The target is an SMI1-KNR4 cell-wall protein from Corynebacterium. Its binding site combines strand residues with neighboring loops and parts of helices, and the binder is an antibody Fv, numbered sequentially along each chain. All structures, and every gain, loss or tie described here, are computed rather than measured.

Target: MINYEDFVGFDGSDFELGGLSPELLAEGFAFAPDWLPQDFKDFFLDYYSWTVNGTEILPPAPAVVWDNAQMHLFDNFREWYPDREDFYPIAKLNGASYLVFHRKSDGQVECGYYDFTDEAWYGGGPYESFEKWAYALLENKRD

Starting design and first lead: VH: EVQLQESGAELMKPGASVKISCKATGYTFTKYYMEWIKQRPGHSLEWIGEIDAGKGYAYYNEKVKGKVTFTADASSNTAYMQLSSLTSEDSAVYYCARKYGALDYWGQGTTLTVSS VL: DIELTQSPATLSVTPGDSVSLSCRASQSVIDSLHWYQQKSHESPRLLIKYASQSASGIPSRFSGSGSGTDFTLSINSVETEDFGVYFCQQSLGSTVTFGGGTKLDIK

Folding the sequences together gives this model.
Amino acid sequence: MINYEDFVGFDGSDFELGGLSPELLAEGFAFAPDWLPQDFKDFFLDYYSWTVNGTEILPPAPAVVWDNAQMHLFDNFREWYPDREDFYPIAKLNGASYLVFHRKSDGQVECGYYDFTDEAWYGGGPYESFEKWAYALLENKRD
Amino acid sequence: EVQLQESGAELMKPGASVKISCKATGYTFTKYYMEWIKQRPGHSLEWIGEIDAGKGYAYYNEKVKGKVTFTADASSNTAYMQLSSLTSEDSAVYYCARKYGALDYWGQGTTLTVSS
Amino acid sequence: DIELTQSPATLSVTPGDSVSLSCRASQSVIDSLHWYQQKSHESPRLLIKYASQSASGIPSRFSGSGSGTDFTLSINSVETEDFGVYFCQQSLGSTVTFGGGTKLDIK
């Protein structure tokens, strides 16, 4: 599980502590692909959001306190890449680059930075989980 | 061969507006983001923002919101950047660049001079 | 914004020397760091993408290394056409940023 205390001193990281009730979380994730990983869902039981590298990681929920920013991202992504239902955009970066979940043909889900123009992973990915991706940010900083 | 051809140098007065063009050849224009980069003399490169050449959605550096407008014309394979309310701080070379992960092809640059 | 600090600002060398140019990020960019060369009166040219991958057509004397916050561009046996300014650029954040540049000068 991601612990915000491990990211103290990482200048680009700001967790909004708290979390959604299980009921609000279930309402929000009903609008997202059902294959999204459990550790991502559980993250929002402890954190409302996580701002990292100038982007905000939000739950996929129109019923939460945000103004549909994640729904806008998801709708735009579906419009731009209608044949890529194997991806979920966690956050938009720059150009055609996103932090994503990708569901592989065997059903396993990977996470990382993906560029849809290059059709390639970058940023050391893909990672096997949301948690592994998050801690990779610290791993490179310490080396 | 990928080429980005920018419009010619501009000499403008303060308060005016200018539109710089970037014509792309040698690739599918609508498949890639076009990036815009500013370089003042003796300064580093500054990212202005980007446009999805296919859908026309533009994303701007917060520092330039309200100053800059991007458009793209798929029929002519040309991206445009308009700068408004020009000041001497806008005097620079402006580059367009294709984004393919990194910025792999650059225009030749458009020199903008703003003087009274 | 993620700040990139390049050092040294100027590096004076004789052709044939081997040099290293530094780029340090204010926060981890993992491997999303790219290097560009800009010769006098020219547009930038991509040299290295994603910290260590050579761009198409770039001489093998150029190489990149590093990850996270500390990155290096190495030039083995500098040639006279290599003089100019070198910029690093990060693309992990929502705002793209460039370093201040390192000028490679003839000694």
């Amino acid at each position: 599980m991601i612990n915000y205390e491990d990211f103290v001193g990482f200048d680009g990281s700001d967790f909004e502590l708290g979390g959604l009730s299980p009921e609000l979380l279930a309402e929000g994730f009903a609008f997202a692909p059902d294959w999204l990983p459990q550790d991502f869902k559980d993250f929002f039981l402890d954190y409302y959001s996580w701002t990292v590298n100038g982007t905000e990681i939000l739950p996929p929920a129109p019923a939460v306190v945000w103004d549909n920013a994640q729904m806008h991202l998801f709708d735009n992504f579906r419009e731009w890449y209608p044949d890529r239902e194997d991806f979920y955009p966690i956050a938009k970066l720059n150009g055609a680059s996103y932090l994503v979940f990708h569901r592989k043909s065997d059903g396993q889900v990977e996470c990382g930075y993906y560029d849809f123009t290059d059709e390639a992973w970058y940023g050391g990915g893909p990672y096997e989980s949301f948690e592994k991706w998050a801690y990779a940010l610290l791993e490179n900083k310490r080396d | 061969e990928v080429q980005l051809q920018e419009s010619g140098a501009e000499l403008m007065k303060p308060g005016a507006s200018v539109k710089i063009s970037c014509k792309a050849t040698g690739y599918t224009f609508t498949k890639y983001y076009m990036e815009w980069i500013k370089q003042r003399p003796g300064h580093s490169l500054e990212w202005i923002g980007e446009i999805d050449a296919g859908k026309g959605y533009a994303y701007y550096n917060e520092k330039v919101k309200g100053k800059v407008t991007f458009t793209a014309d798929a029929s002519s394979n040309t991206a445009y950047m308009q700068l408004s309310s020009l000041t001497s701080e806008d005097s620079a070379v402006y580059y367009c660049a294709r984004k393919y992960g990194a910025l792999d092809y650059w225009g030749q640059g458009t020199t903008l001079t703003v003087s009274s | 914004d993620i700040e990139l600090t390049q050092s040294p600002a100027t590096l004076s060398v004789t052709p044939g020397d081997s040099v290293s140019l530094s780029c340090r990020a204010s926060q981890s960019v993992i491997d999303s760091l790219h290097w560009y060369q800009q010769k006098s009166h020219e547009s930038p040219r991509l040299l290295i993408k994603y910290a260590s991958q050579s761009a198409s057509g770039i001489p093998s004397r150029f190489s990149g290394s590093g990850s996270g916050t500390d990155f290096t561009l190495s030039i083995n046996s500098v040639e006279t056409e290599d003089f100019g300014v070198y910029f690093c650029q990060q693309s992990l954040g929502s705002t793209v940023t460039f370093g201040g540049g390192t000028k490679l000068d003839i000694k």

## Design 1

Light-chain D31L+L92S+G93S+S94Y replaces residues contacting target Gly123, Tyr113, Asn94 and the Asn53–Gly54 backbone, respectively. With these mutations introduced, predicted affinity falls sharply. No reliable binding mode emerges, possibly because backbone hydrogen bonds and nonpolar packing are disturbed together.

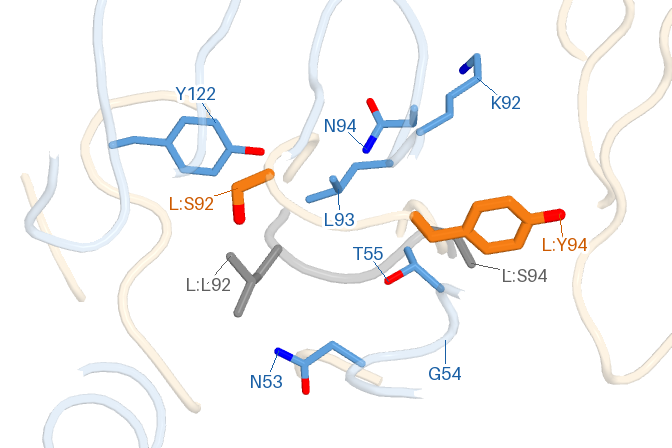
Light-chain S94Y and L92S near target Asn53, Gly54 and Asn94, with old side chains gray, new ones orange and target residues blue. In every panel, a dashed line is a polar contact in that particular model; a bond that most other predictions lack is treated as absent in the text.

## Design 2

Heavy-chain Y100M joins light-chain S32Y+S91E. Tyr100 rests against target Thr117 and Asp118, Ser32 meets target Tyr122, and the Ser91 backbone hydrogen-bonds to target Asn94. In silico, this looks like a major downgrade. The complex is too uncertain to show which mutation is responsible.

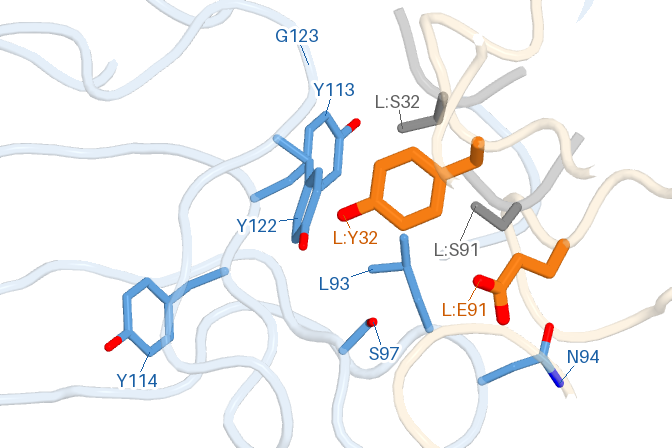
Light-chain S32Y and S91E near target Asn94, Tyr113 and Tyr122.

## Design 3

Light-chain S91H+G93L+S94N alters CDR-L3 residues whose backbones hydrogen-bond to target Asn94 and Asn53. The binder bearing them is predicted to underperform the current lead by far. Its placement is unresolved; larger side chains may keep this loop from approaching closely.

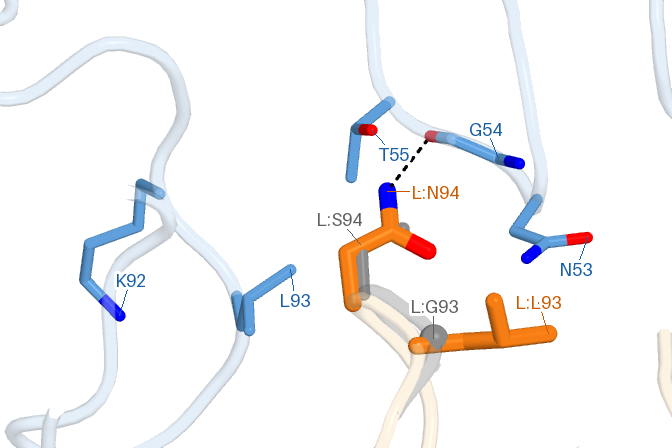
Light-chain S94N and G93L near target Asn53, Gly54 and Thr55.

## Design 4

Heavy-chain Y33R+E50Q accompanies light-chain L92F. Tyr33 covers target Gly95 and Ala96, Glu50 forms a salt bridge with target Lys92, and Leu92 touches target Tyr113. Modelled binding is far down against the current lead. No dependable complex results, but removing an acid and adding a base near target Lys92 is plausibly unfavorable.

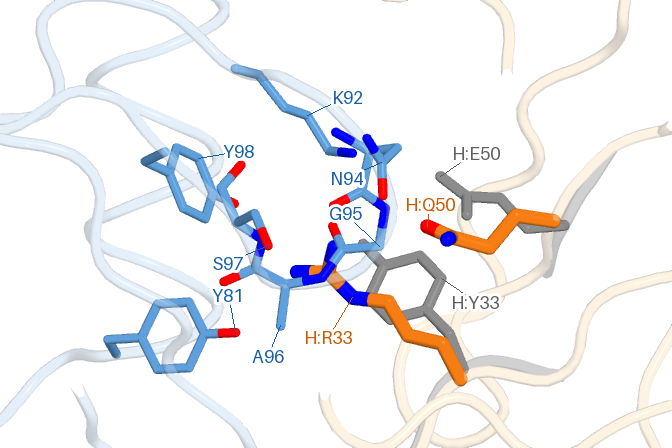
Heavy-chain Y33R and E50Q, overlaid on the earlier design's pose, near target Lys92, Asn94 and Gly95.

## Design 5

Heavy-chain Y33T+Y57E and light-chain I30F change side chains lying against target Gly95 and Ala96, Trp80, and Tyr113 and Gly123, respectively. Predicted affinity worsens. The binding mode is uncertain, though losing both aromatic rings may cost packing.

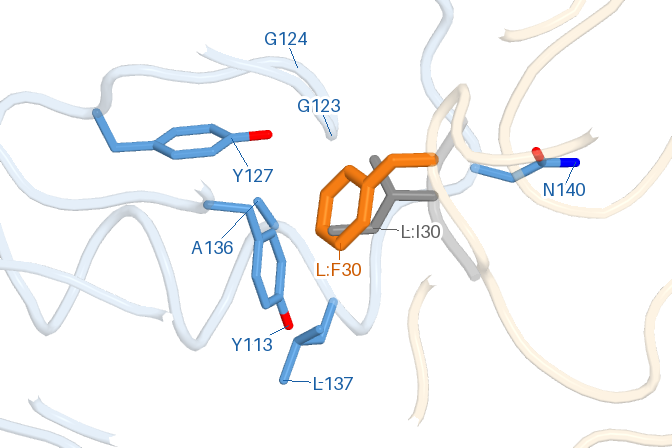
Light-chain I30F near target Tyr113, Gly123 and Asn140.

## Design 6

Heavy-chain Y33W+Y57F is combined with light-chain S32F. The old residues contact target Gly95 and Ala96, Trp80, and Tyr122, respectively. The variant is expected to surpass the current lead by a wide margin, and replaces it.

Heavy-chain Trp33 now also reaches target Trp80 and Lys92, while Phe57 meets target Asn76. Light-chain Phe32 nestles against target Leu93, Tyr113 and Tyr122. Target Asn94 trades hydrogen bonds with the light-chain backbone for bonds with heavy-chain Glu35 and Glu50. Greater burial of nonpolar surface probably helps, although no mutation is isolated.

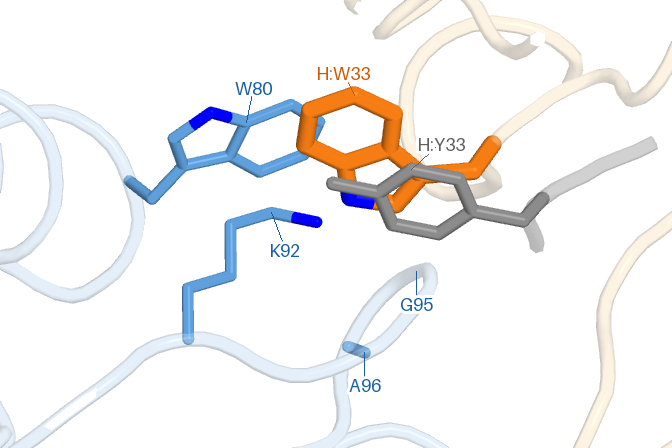
Heavy-chain Y33W near target Trp80, Lys92, Gly95 and Ala96.

## Design 7

Heavy-chain W33F and light-chain F32H exchange the rings that span target Trp80, Lys92, Gly95 and Ala96 and target Leu93, Tyr113 and Tyr122. With these in place, computed affinity falls. Phe33 loses target Ala96 and His32 loses target Tyr122. New polar contacts from light-chain Lys49 and Tyr50 apparently do not compensate for the reduced coverage.

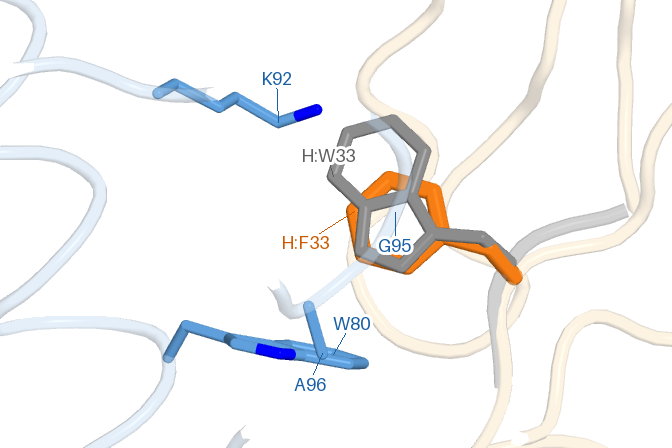
Heavy-chain W33F near target Trp80, Lys92, Gly95 and Ala96.

## Design 8

Heavy-chain E35S shortens a hydrogen-bond partner of target Asn94, and light-chain Y50I replaces a ring touching target Tyr122. The pair looks like a large downgrade in the model. Ile50 keeps its contact, but Ser35 makes no lasting one, and heavy-chain Glu50 also loses its bond to target Asn94. Renewed light-chain backbone bonds to that asparagine seem a poor substitute.

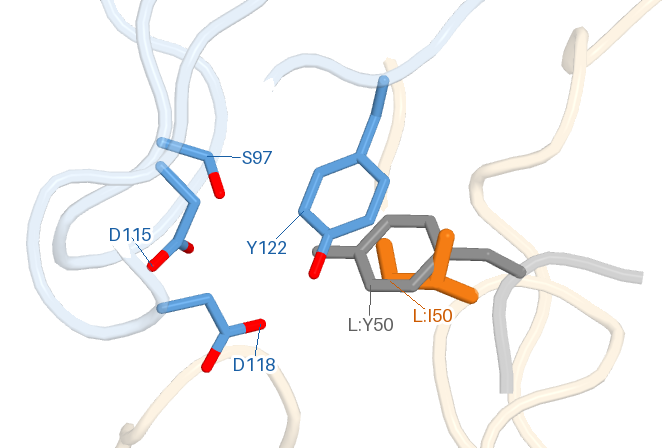
Light-chain Y50I near target Ser97, Asp115, Asp118 and Tyr122.

## Design 9

Light-chain F32K+S91M alters the ring against target Leu93, Tyr113 and Tyr122 and a serine that only grazes target Leu93 and Asn94. This binder is predicted to perform far below the current lead. It cannot be placed reliably; a charge may be poorly tolerated in that nonpolar patch.

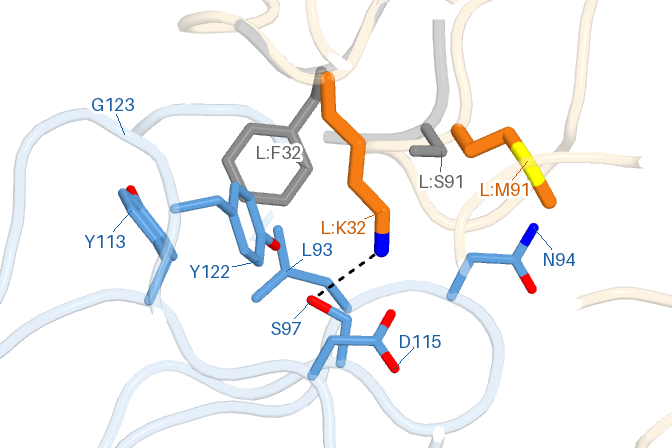
Light-chain F32K and S91M near target Leu93, Asn94, Tyr113 and Tyr122.

## Design 10

Heavy-chain K99D reverses a charge beside target Asn94 and Gly95, while light-chain G93S changes a residue skimming target Asn53 and Gly54. Computed binding is up, and this design becomes the current lead. Ser93 makes only faint contacts, and Asp99 sits near the like-charged target Asp115, so the contacts do not explain the gain.

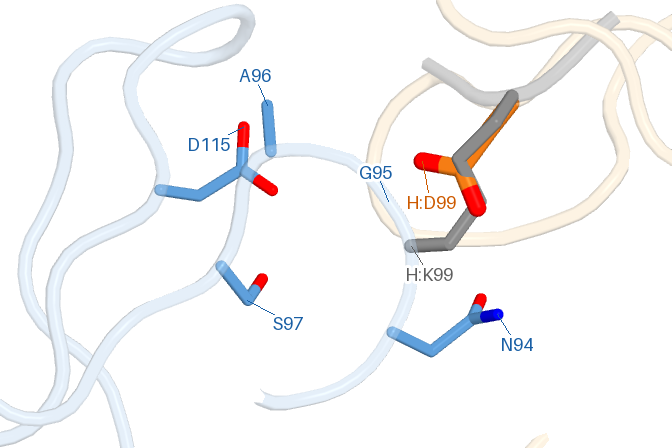
Heavy-chain K99D near target Asn94, Gly95 and Asp115.

## Design 11

Heavy-chain K55N+G101R joins light-chain I30L+S93G. Lys55 touches target Glu79, and Ile30 touches target Tyr113, Gly123 and Asn140; Gly101 and Ser93 make marginal contacts. Predicted affinity worsens greatly. Arg101 gains a salt bridge with target Asp118 and Asn55 hydrogen-bonds to target Asn76, but Leu30 loses target Asn140. Heavy-chain Trp33 and Phe57 both leave target Trp80, which may outweigh the polar gains.

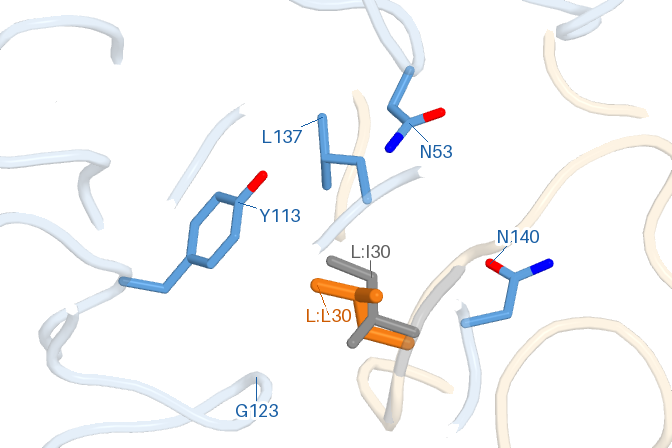
Light-chain I30L near target Tyr113, Gly123 and Asn140.

## Design 12

Heavy-chain F57S removes a ring lying along target Asn76, Glu79 and Trp80, and light-chain F32W enlarges the one at target Leu93, Tyr113 and Tyr122. The variant is expected to fall well short of the current lead. Trp32 retains its partners and adds target Ser97, whereas Ser57 only brushes target Trp80. Lost helix packing is a likely cost, though tryptophan could also crowd its site.

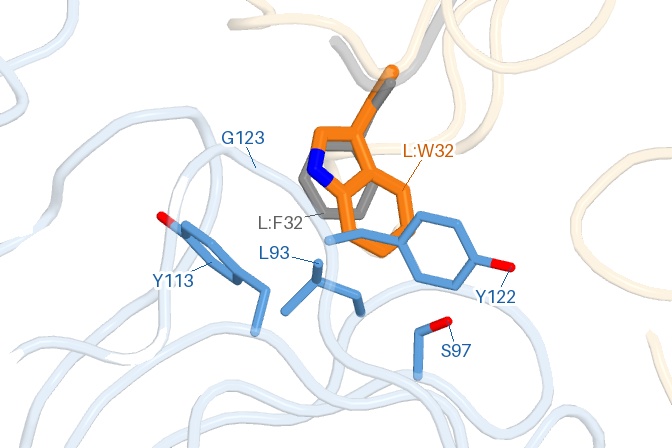
Light-chain F32W near target Leu93, Ser97, Tyr113 and Tyr122.

## Design 13

Heavy-chain E35V+E50F+D52N and light-chain D31S replace acids that bond to target Asn94, Lys92, Trp80 and the Gly95 and Gly123 backbones. With these mutations, modelled affinity drops steeply. No credible complex is obtained, plausibly because valine and phenylalanine cannot supply the glutamates' polar interactions.

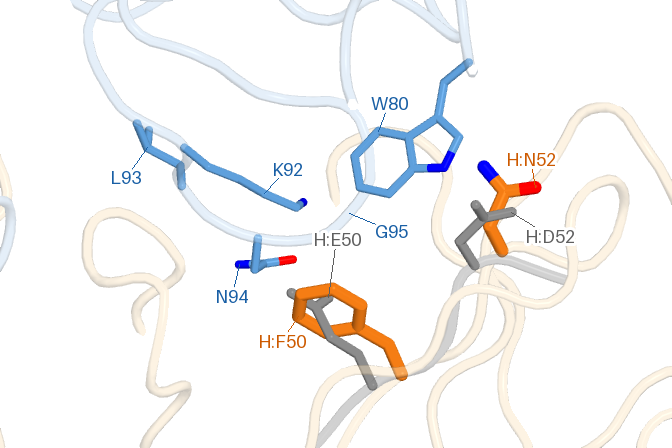
Heavy-chain E50F and D52N near target Trp80, Lys92 and Asn94.

## Design 14

Heavy-chain Y32H alters the contact with target Thr117, and light-chain F32I the contact with target Leu93, Tyr113 and Tyr122. Computationally, this is a large step down. Both new residues engage only faintly, and heavy-chain Phe57 loses target Trp80. Hydrophobicity alone may be insufficient at light-chain position 32.

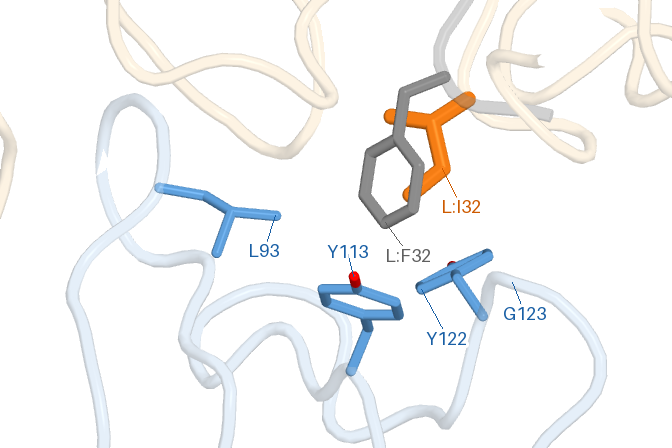
Light-chain F32I near target Leu93, Tyr113 and Tyr122.

## Design 15

Heavy-chain D52Q+Y100H+A102G accompanies light-chain A55L. Asp52 hydrogen-bonds to target Trp80, Tyr100 rests on target Thr117, and neither alanine has a stable target contact. This binder is predicted to outperform the current lead and is carried forward.

Gln52 stays against target Trp80 without the hydrogen bond, and Gly102 and Leu55 still lack steady contacts. His100 keeps target Thr117 and adds a hydrogen bond to target Asp118. Heavy-chain Asp99 bonds to the target Ala96 backbone and no longer crowds target Asp115, while light-chain Tyr50 bonds to target Ser97 and Asp115. Better pairing around these acids may underlie the gain.

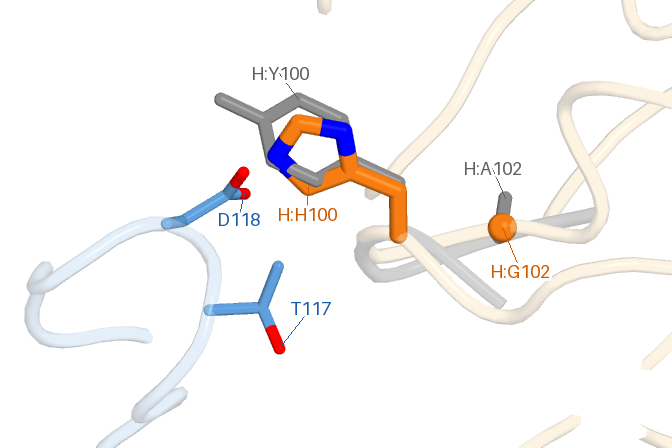
Heavy-chain Y100H and A102G near target Thr117 and Asp118.

## Design 16

Heavy-chain F57E+Y59W changes rings flanking target Trp80, and light-chain S91Y enlarges a residue against target Asn94. Predicted binding is down relative to the current lead. Glu57 hydrogen-bonds to target Asn76 and Trp80 and Tyr91 keeps its contact, but Trp59 retains only target Lys92. Heavy-chain Glu35 loses target Asn94, and Asp99 again approaches target Asp115. These shifts may outweigh the new bonds.

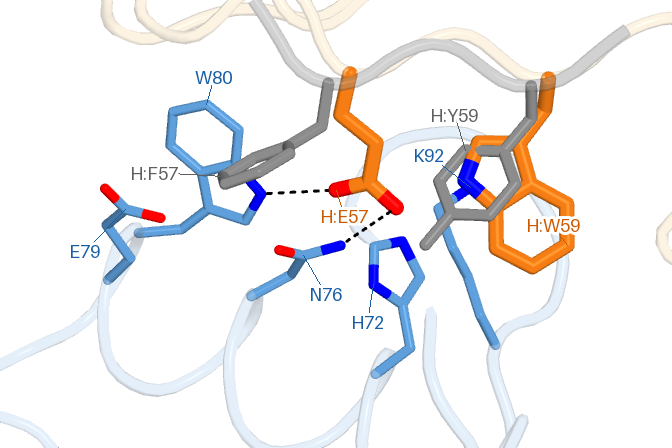
Heavy-chain F57E and Y59W near target Asn76, Trp80 and Lys92.

## Design 17

Heavy-chain F57L joins light-chain I30D+F32P. Phe57 lines target Asn76, Glu79 and Trp80, while Ile30 and Phe32 together cover target Tyr113 and its surroundings. Computed affinity worsens markedly. Leu57 keeps only target Asn76, Pro32 disengages, and Asp30 gives up target Tyr113 while hydrogen-bonding to target Asn140. Weaker packing at both aromatic patches is the probable cause.

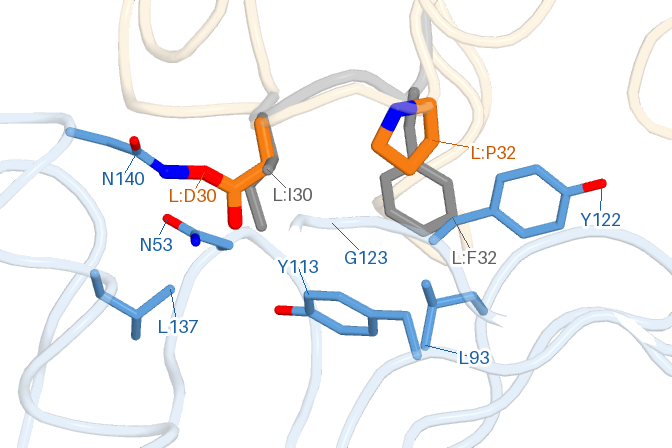
Light-chain I30D and F32P near target Tyr113, Tyr122 and Asn140.

## Overall lead and target preferences

Design 15 is the best overall, with a confidently modelled interface and much stronger predicted binding than the start. It carries heavy-chain Y33W+D52Q+Y57F+K99D+Y100H+A102G and light-chain S32F+A55L+G93S.

Final design: VH: EVQLQESGAELMKPGASVKISCKATGYTFTKYWMEWIKQRPGHSLEWIGEIQAGKGFAYYNEKVKGKVTFTADASSNTAYMQLSSLTSEDSAVYYCARDHGGLDYWGQGTTLTVSS VL: DIELTQSPATLSVTPGDSVSLSCRASQSVIDFLHWYQQKSHESPRLLIKYASQSLSGIPSRFSGSGSGTDFTLSINSVETEDFGVYFCQQSLSSTVTFGGGTKLDIK

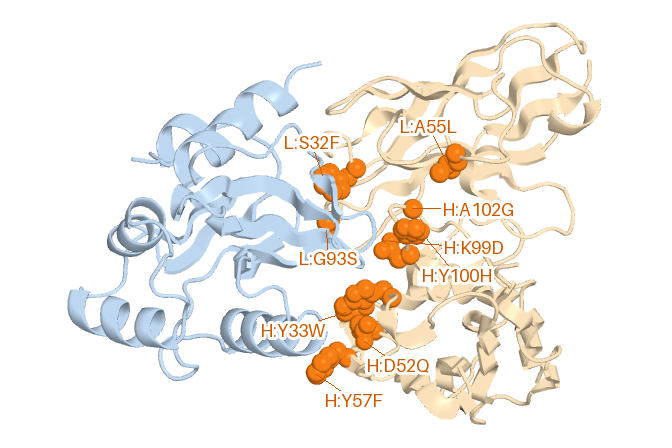
The final complex, with the target pale blue, the binder pale orange and side chains differing from the start as orange spheres.

The predictions favor aromatic coverage of two target patches. Heavy-chain Trp33, Phe57 and Tyr59 surround target Trp80, while light-chain Phe32, supported by Ile30 and Leu92, covers the patch formed by target Leu93, Tyr113 and Tyr122. Between them, target Lys92 and Asn94 suit the acids of heavy-chain Glu50 and Glu35. Target Asp115 and Asp118 suit hydrogen-bond donors such as light-chain Tyr50 and heavy-chain His100.

Because mutations always came in groups, individual preferences remain inferences. The models argue against shrinking or charging the aromatic anchors, replacing the central glutamates, enlarging light-chain Ser91, or trading nonpolar packing for extra polar bonds.